Engineer: The target is an RNA-binding protein from unclassified Bacteroidota, possibly just one domain of it.

Target sequence: MIRKSNEESLKEVIDQLLDTYRLRDKLNQVKLIRSWDKIMGEGISKRTEKIQFRNDTLFIYLNSAPLKEELNYGREKIVKLMNEELGGDYIKEVIIR

Starting binder: MEEEREENKERKKRALESIKKMFKVLVFIYEYTDDEDIQRKILEVLLDMIEADEKGETDPEAIEKVSKKFKKFMKEILQ

This is the structural model for those sequences.
């Protein structure tokens, strides 16, 4: 006998509230920023103005031209490290701006 | 044994309702405040709640950690 419970799991409550208040994109943004800061360290994080993710592409906006050039050389490594931290192959491309 | 299980079901129901209320309080503060630092901290606590839920079926301490983070956050903004 399968008992159908009227109890909601915590996951169901969280999912309902995230949908109701449209917070999923904002929380994904926080997770991306956490991952970037962890992988790149404080120095690069302080130079990062903004991070955006659209259509499997991660956009990194920096306020340092020398850093932009350095990170452009390492875009493939950034994709690998970020995906390892995020636990999947979500990012296909990094664009440094 | 049955009476204990029924009390545990009621405890879980109240805990879920409490977490739902905490979530709503955090969202309300998020929408009310102009302070970007407070907004970021709220989103971090919410993310921690989500990650604790992903572990919580096998680690009941994860839920307690979330409750502690919520209480700590509330103390900070009330000061």
């Amino acid at each position: 006998m399968i008992r159908k419970s009227n109890e909601e799991s915590l996951k169901e409550v969280i999912d309902q509230l995230l949908d109701t208040y449209r917070l999923r994109d904002k929380l994904n943004q926080v997770k991306l920023i956490r991952s970037w800061d962890k992988i790149m360290g404080e120095g690069i994080s302080k130079r990062t103005e903004k991070i955006q993710f659209r259509n499997d592409t991660l956009f990194i906006y920096l306020n340092s031209a020398p850093l932009k050039e350095e990170l452009n050389y390492g875009r493939e490594k950034i994709v690998k490290l970020m995906n390892e931290e995020l636990g999947g192959d979500y990012i296909k491309e990094v664009i440094i701006r | 044994m049955e009476e204990e299980r029924e009390e545990n079901k009621e405890r879980k129901k109240r805990a879920l309702e409490s977490i739902k209320k905490m979530f709503k309080v955090l969202v309300f503060i998020y929408e009310y405040t102009d302070d970007e630092d407070i907004q970021r901290k709220i989103l971090e606590v919410l993310l921690d709640m989500i990650e604790a839920d992903e572990k919580g079926e096998t680690d009941p301490e994860a839920i307690e950690k979330v409750s502690k983070k919520f209480k700590k956050f509330m103390k900070e903004i009330l000061q």

Analyst: Every structure and binding outcome here is a prediction from modelling, not a measurement.

Engineer: The first candidate makes two binder changes, F23→W and L43→F. F23 rests against target I14, L17 and L18, and L43 against target K26, L27 and V30. Would predicted binding get stronger?

Analyst: No, it would weaken instead, and the binder has no reliable placement. Both changes add bulk, so crowding is plausible, but neither can be blamed alone.

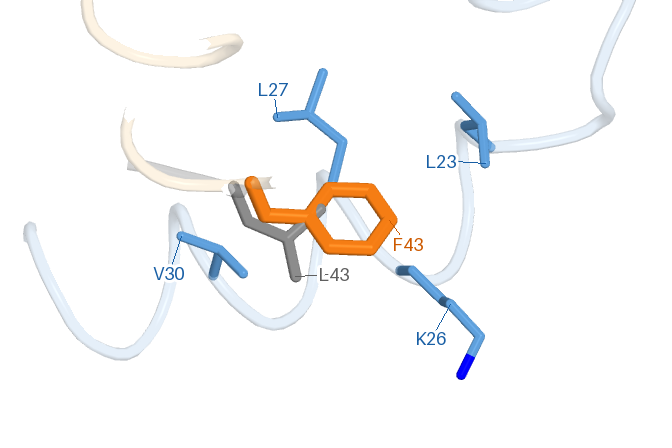
L43→F beside target L23, K26, L27 and V30, with the old side chain gray, the new one orange and target residues blue. In every panel, a dashed line is a polar contact in that particular model; the discussion ignores those that don't recur across predictions.

Engineer: What's the verdict on I63→Y, in the binder's third helix, where isoleucine has no steady target contact?

Analyst: Favourable: predicted binding improves, and this becomes the running best. Y63 just brushes target L10, perhaps extending the nonpolar cover there. Binder E17 also ends up near the like-charged target E7, so the contacts explain the gain poorly.

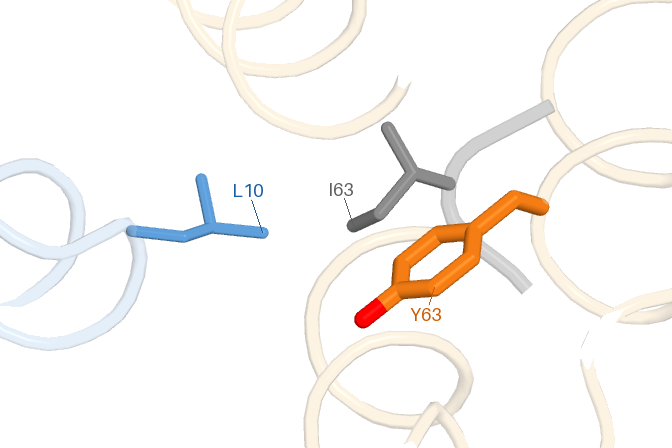
I63→Y with target L10.

Engineer: Binder L16, in the first helix, now grazes target L10, while G56, in the second, has no lasting contact. Should L16→F with G56→H be considered a gain-of-binding variant?

Analyst: No, it's predicted to be neutral, so neither is kept. F16 meets target S9 and L10, and H56 finds no partner. Binder E17 leaves target E7, but binder K20 loses its contact with target S9 and its hydrogen bond to the E8 backbone. Gains and losses may cancel.

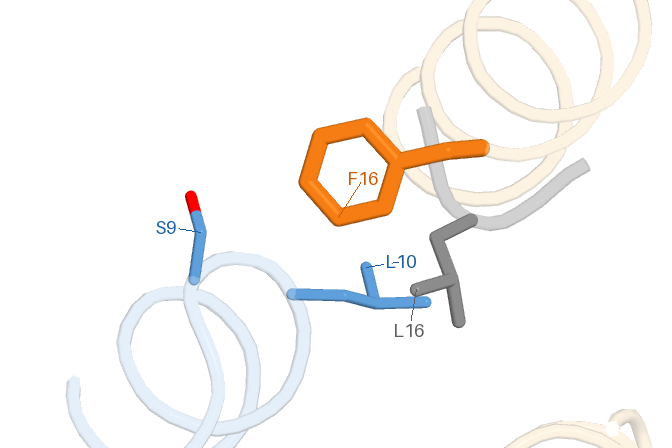
L16→F with target S9 and L10.

Engineer: Suppose the binder carries F23→L, at the contact with target I14, L17 and L18, and L43→W, at the one with K26, L27 and V30. Would it bind more tightly?

Analyst: No, predicted binding is far weaker, with no dependable arrangement of the pair. Leucine may underfill one site and tryptophan overfill the other, though their effects can't be separated.

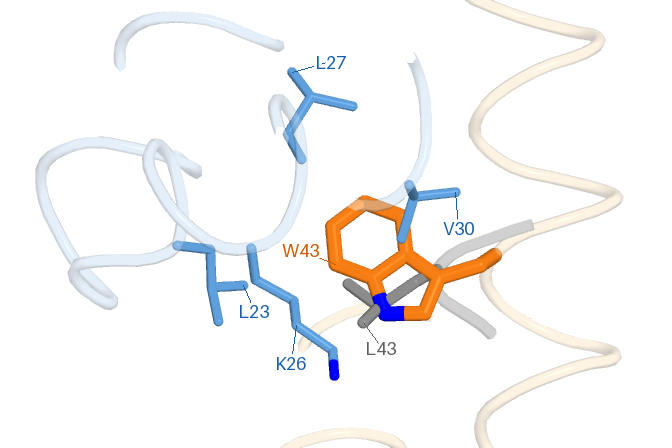
L43→W with target L23, K26, L27 and V30.

Engineer: How do E31→M and F73→V fare? Binder E31, in the first helix, lies against target Y21, and F73, in the third, has no consistent target contact.

Analyst: Favourably: modelled binding improves, and both join Y63 in the running best. M31 still meets Y21, and V73 stays off the target. Methionine probably suits an aromatic face better than a charged glutamate does, but V73 could contribute by changing how the binder's helices settle.

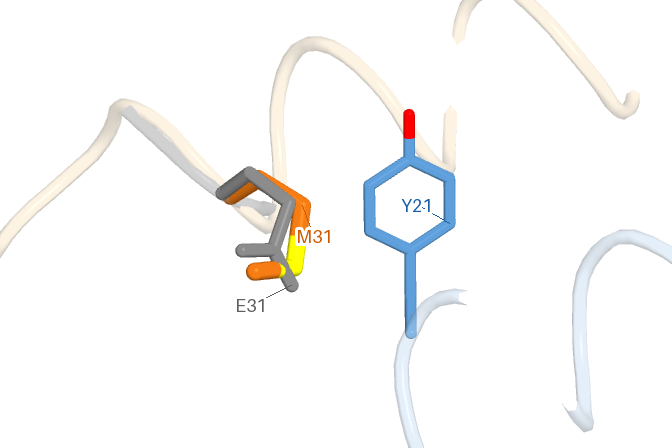
E31→M with target Y21.

Engineer: Binder K20 hydrogen-bonds to the backbone of target E8 and lies along S9, L10 and V13. Is K20→H a gain-of-binding variant?

Analyst: No, it loses binding in the prediction. H20 retains only L10, and binder I19 slips off that same target residue. Lysine's long, flexible chain can lie along a surface while its amine reaches the backbone, and histidine seems too short and rigid to do both.

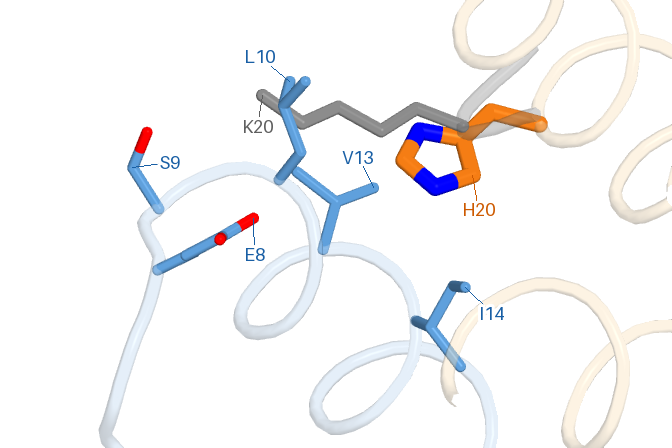
K20→H with target E8, S9, L10, V13 and I14.

Engineer: Binder D53, in the second helix, sits against target L10 and I14. Would D53→V strengthen binding?

Analyst: No, computed binding stays about the same, so D53 remains. Valine contacts target L10 and K11 but not I14, and binder K20 loses target S9. It seems to trade contacts rather than add useful nonpolar surface.

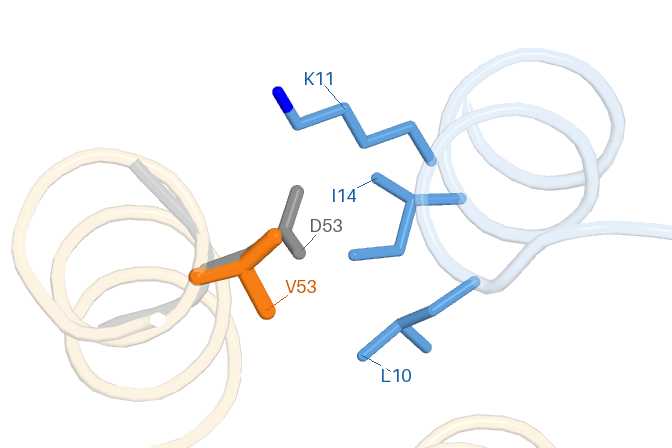
D53→V with target L10, K11 and I14.

Engineer: What's the verdict on K13→A? That lysine, in the binder's first helix, only skims target E7.

Analyst: Neutral, with predicted binding essentially unchanged. A13 makes no steady contact. The opposite charges look attractive, but such a glancing, probably water-exposed encounter may be worth little.

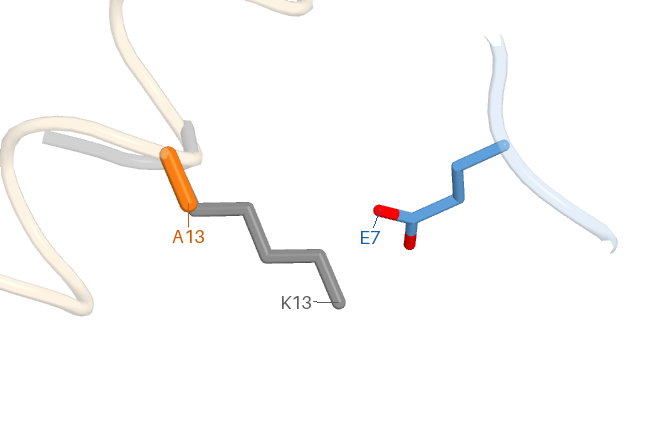
K13→A with target E7.

Engineer: Take K13→D, at that same light contact with target E7, together with F23→K, against target I14, L17 and L18. Does this candidate gain binding?

Analyst: No, it shows a large predicted loss, and the pose becomes uncertain. Placing a charge in a hydrophobic patch is the likelier cause, since K13 could be trimmed without effect. Still, D13 might also repel target E7.

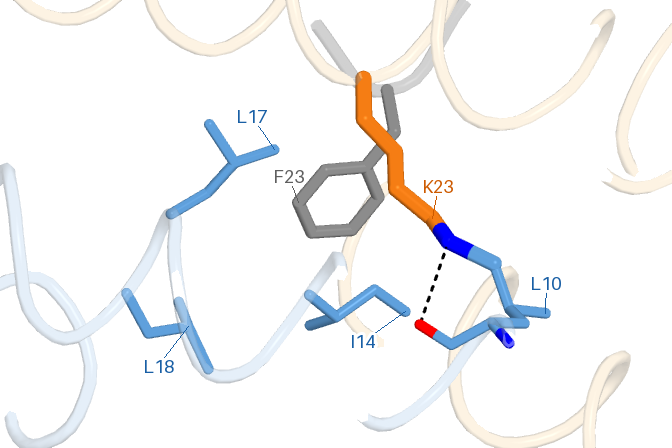
F23→K with target L10, I14, L17 and L18.

Engineer: Binder F28, in the first helix, has no stable contact with the target. Would F28→M make binding stronger?

Analyst: No, it's expected to stay about the same, and F28 is retained. M28 doesn't engage the target either, so this hydrophobic swap apparently leaves the interface alone.

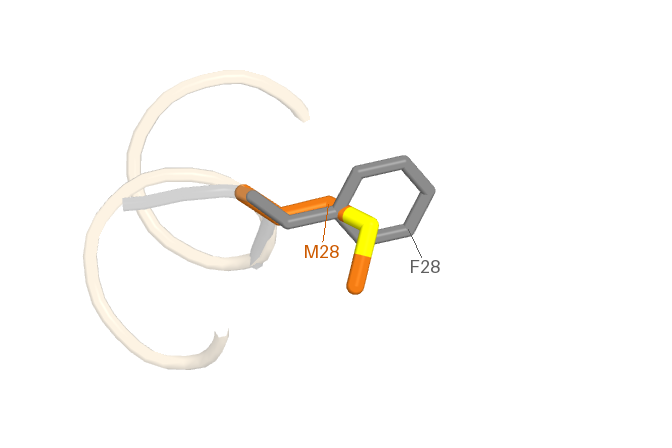
F28→M, with no target residue near enough to draw.

Engineer: What about L16→F paired with K24→A? In the running best, binder L16 nestles against target L10, and K24 lightly touches target V13 and L17.

Analyst: Unfavourable, with weaker predicted binding. F16 only grazes L10, and A24 only grazes L17. Lysine's carbon chain may help cover the edge of the patch. L16→F was part of a neutral candidate earlier, but on a different background, so K24→A can't take sole blame.

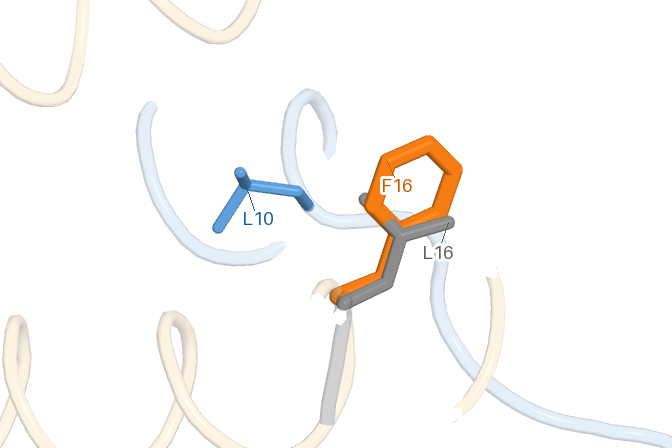
L16→F with target L10.

Engineer: Binder E44, in the second helix, has a backbone hydrogen bond with target R34, and G56 has no regular partner. Should E44→Q with G56→H count as a gain?

Analyst: No, modelled binding is neutral, and neither is carried forward. Q44 keeps that bond and adds another to R34, H56 stays unengaged, and binder Y63 settles against target L10. Losing a negative charge near arginine may offset the additions.

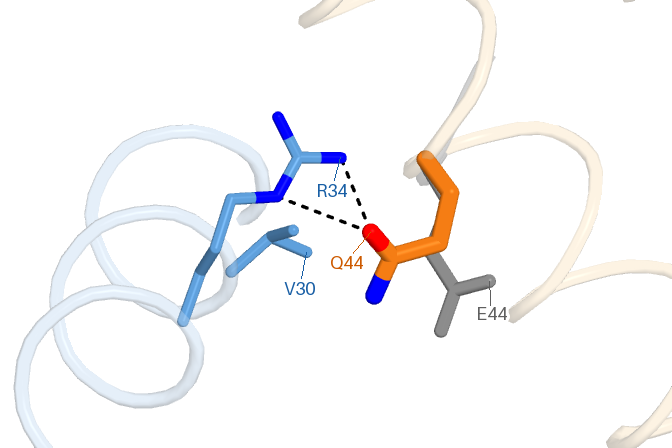
E44→Q with target V30 and R34.

Engineer: In the binder's second helix, L43 leans on target K26, L27 and V30, while L46 brushes target L23 and L27. Would L43→P with L46→K bind more strongly?

Analyst: No, the prediction is far weaker binding, without a trustworthy pose. Proline tends to break helices, and lysine brings charge to a greasy surface. Either could be responsible.

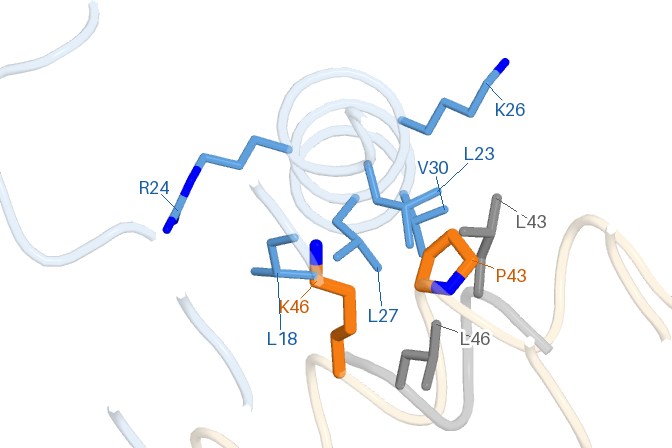
L43→P and L46→K laid onto the earlier design's pose, with target L18, L23, R24, K26, L27 and V30.

Engineer: What's the verdict on I19→T with K20→Y? Binder I19 touches target L10, and K20 has its bond to the target E8 backbone and its contacts with S9, L10 and V13.

Analyst: Unfavourable: computed binding drops. T19 still meets L10, but Y20 keeps only V13, and binder K69 comes near the like-charged target R34. The lost backbone bond echoes the histidine result, although the smaller, more polar threonine may cost something too.

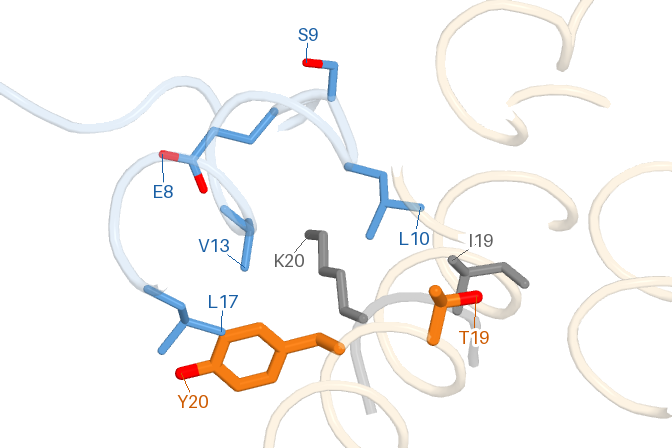
K20→Y and I19→T with target E8, S9, L10, V13 and L17.

Engineer: Is F23→H on its own a gain-of-binding variant? It replaces the binder ring that sits against target I14, L17 and L18.

Analyst: No, it loses a great deal of predicted binding. H23 touches target V13, I14 and L17 but misses L18, and binder K20 comes away from target S9, L10 and V13. Binder M49, I50 and D53 gain contacts with target I14, K11 and the L10 backbone, respectively, without making up for it. This single change suggests that a ring isn't enough, and that the patch needs phenylalanine's size and nonpolar face.

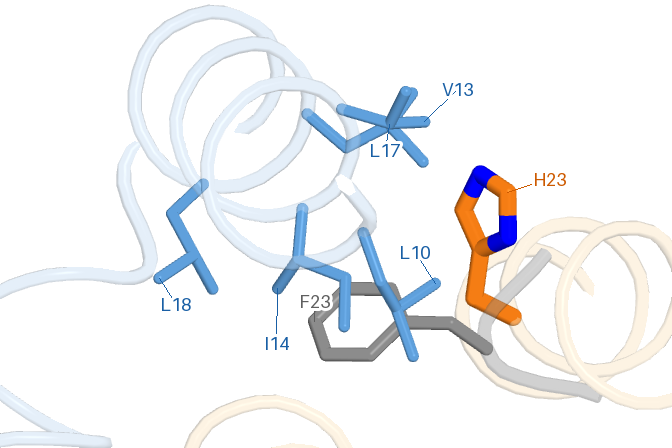
F23→H with target L10, V13, I14, L17 and L18.

Engineer: Would K20→R with Y30→F strengthen binding? Binder K20 spans target E8, S9, L10 and V13, and Y30, in the same helix, rests against target L23 and K26.

Analyst: No, it's predicted to weaken instead. F30 keeps both partners and binder D53 picks up target K11, but R20 holds only V13 and loses the backbone bond. Positive charge alone seems insufficient at position 20, though losing the tyrosine hydroxyl may also matter.

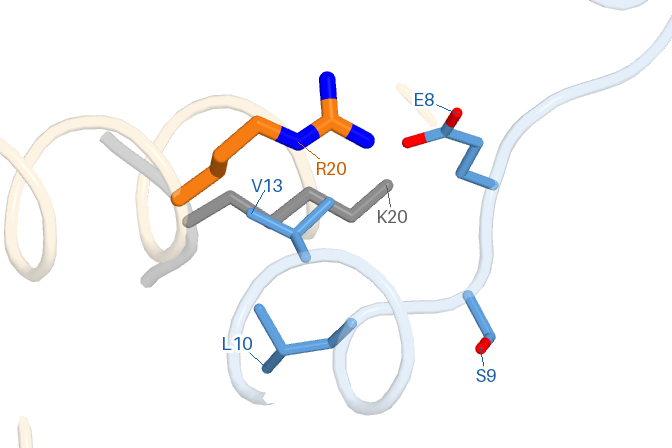
K20→R with target E8, S9, L10 and V13.

Engineer: How does V27→M fare? That valine, in the binder's first helix, fits against target Y21 and L23.

Analyst: Very unfavourably, with much weaker modelled binding. M27 touches the same residues, but binder F23 loses target L18. Binder K20 loses target S9 and L10, despite gaining a salt bridge with E8. The longer side chain probably props the helix away from its close fit.

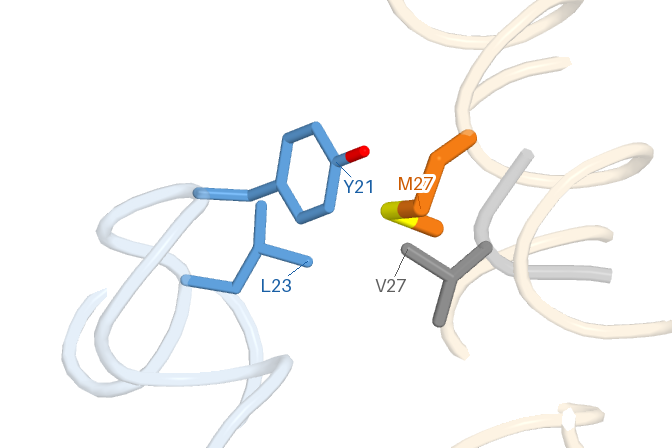
V27→M with target Y21 and L23.

Engineer: Should K13→N, at the binder's faint contact with target E7, be considered a gain?

Analyst: No, predicted binding is neutral, so K13 stays. Like alanine, asparagine makes no lasting contact, which again suggests that this position contributes little.

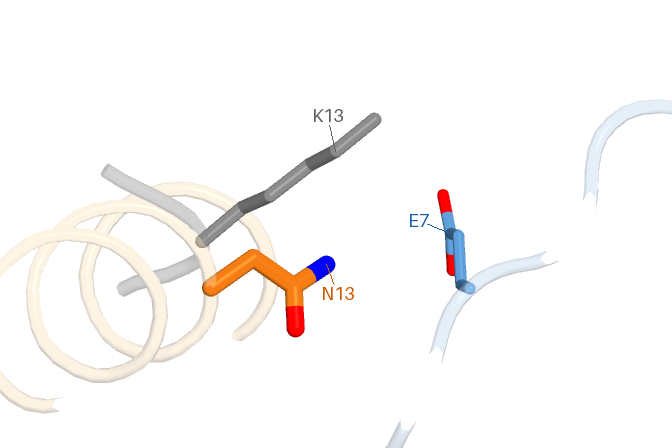
K13→N with target E7.

Engineer: Which design is best overall?

Analyst: The one carrying I63→Y, E31→M and F73→V, which is predicted to bind far better than the start.

Its sequence: MEEEREENKERKKRALESIKKMFKVLVFIYMYTDDEDIQRKILEVLLDMIEADEKGETDPEAYEKVSKKFKKVMKEILQ

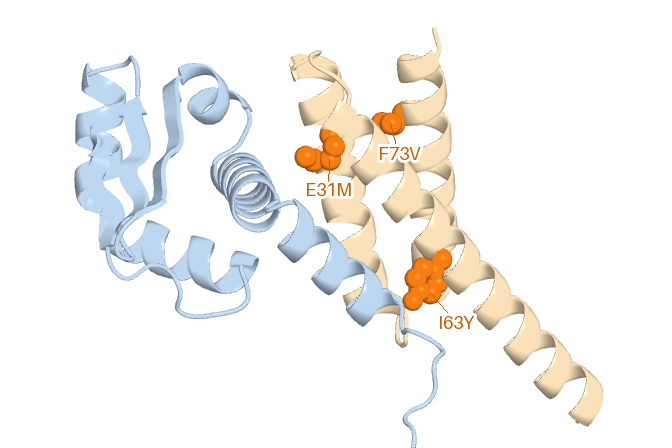
The whole final complex, with the target pale blue, the binder pale orange and side chains that differ from the start as orange spheres.

Engineer: So what does this target want from a binder?

Analyst: The predictions favor a close hydrophobic fit along its helical surface. On the binder's first helix, that means phenylalanine at 23 against target I14, L17 and L18, and a compact valine at 27 against Y21 and L23. Lysine at 20 bonds to the target E8 backbone, while binder L16 and I19 cover target L10.

On the second helix, binder L43, L47 and I50 supply aliphatic contacts, and D48 forms a salt bridge with target R34. Of those four, only L43 was varied, and never alone. The gains come at the margins, from tyrosine at 63 and from methionine at 31 together with valine at 73.

The predictions argue against polar side chains at 23, extra length at 27 and replacing K20, and more tentatively against bulky rings or proline at 43. Binder positions 13, 28 and 53 tolerate the single changes tried, without any predicted benefit.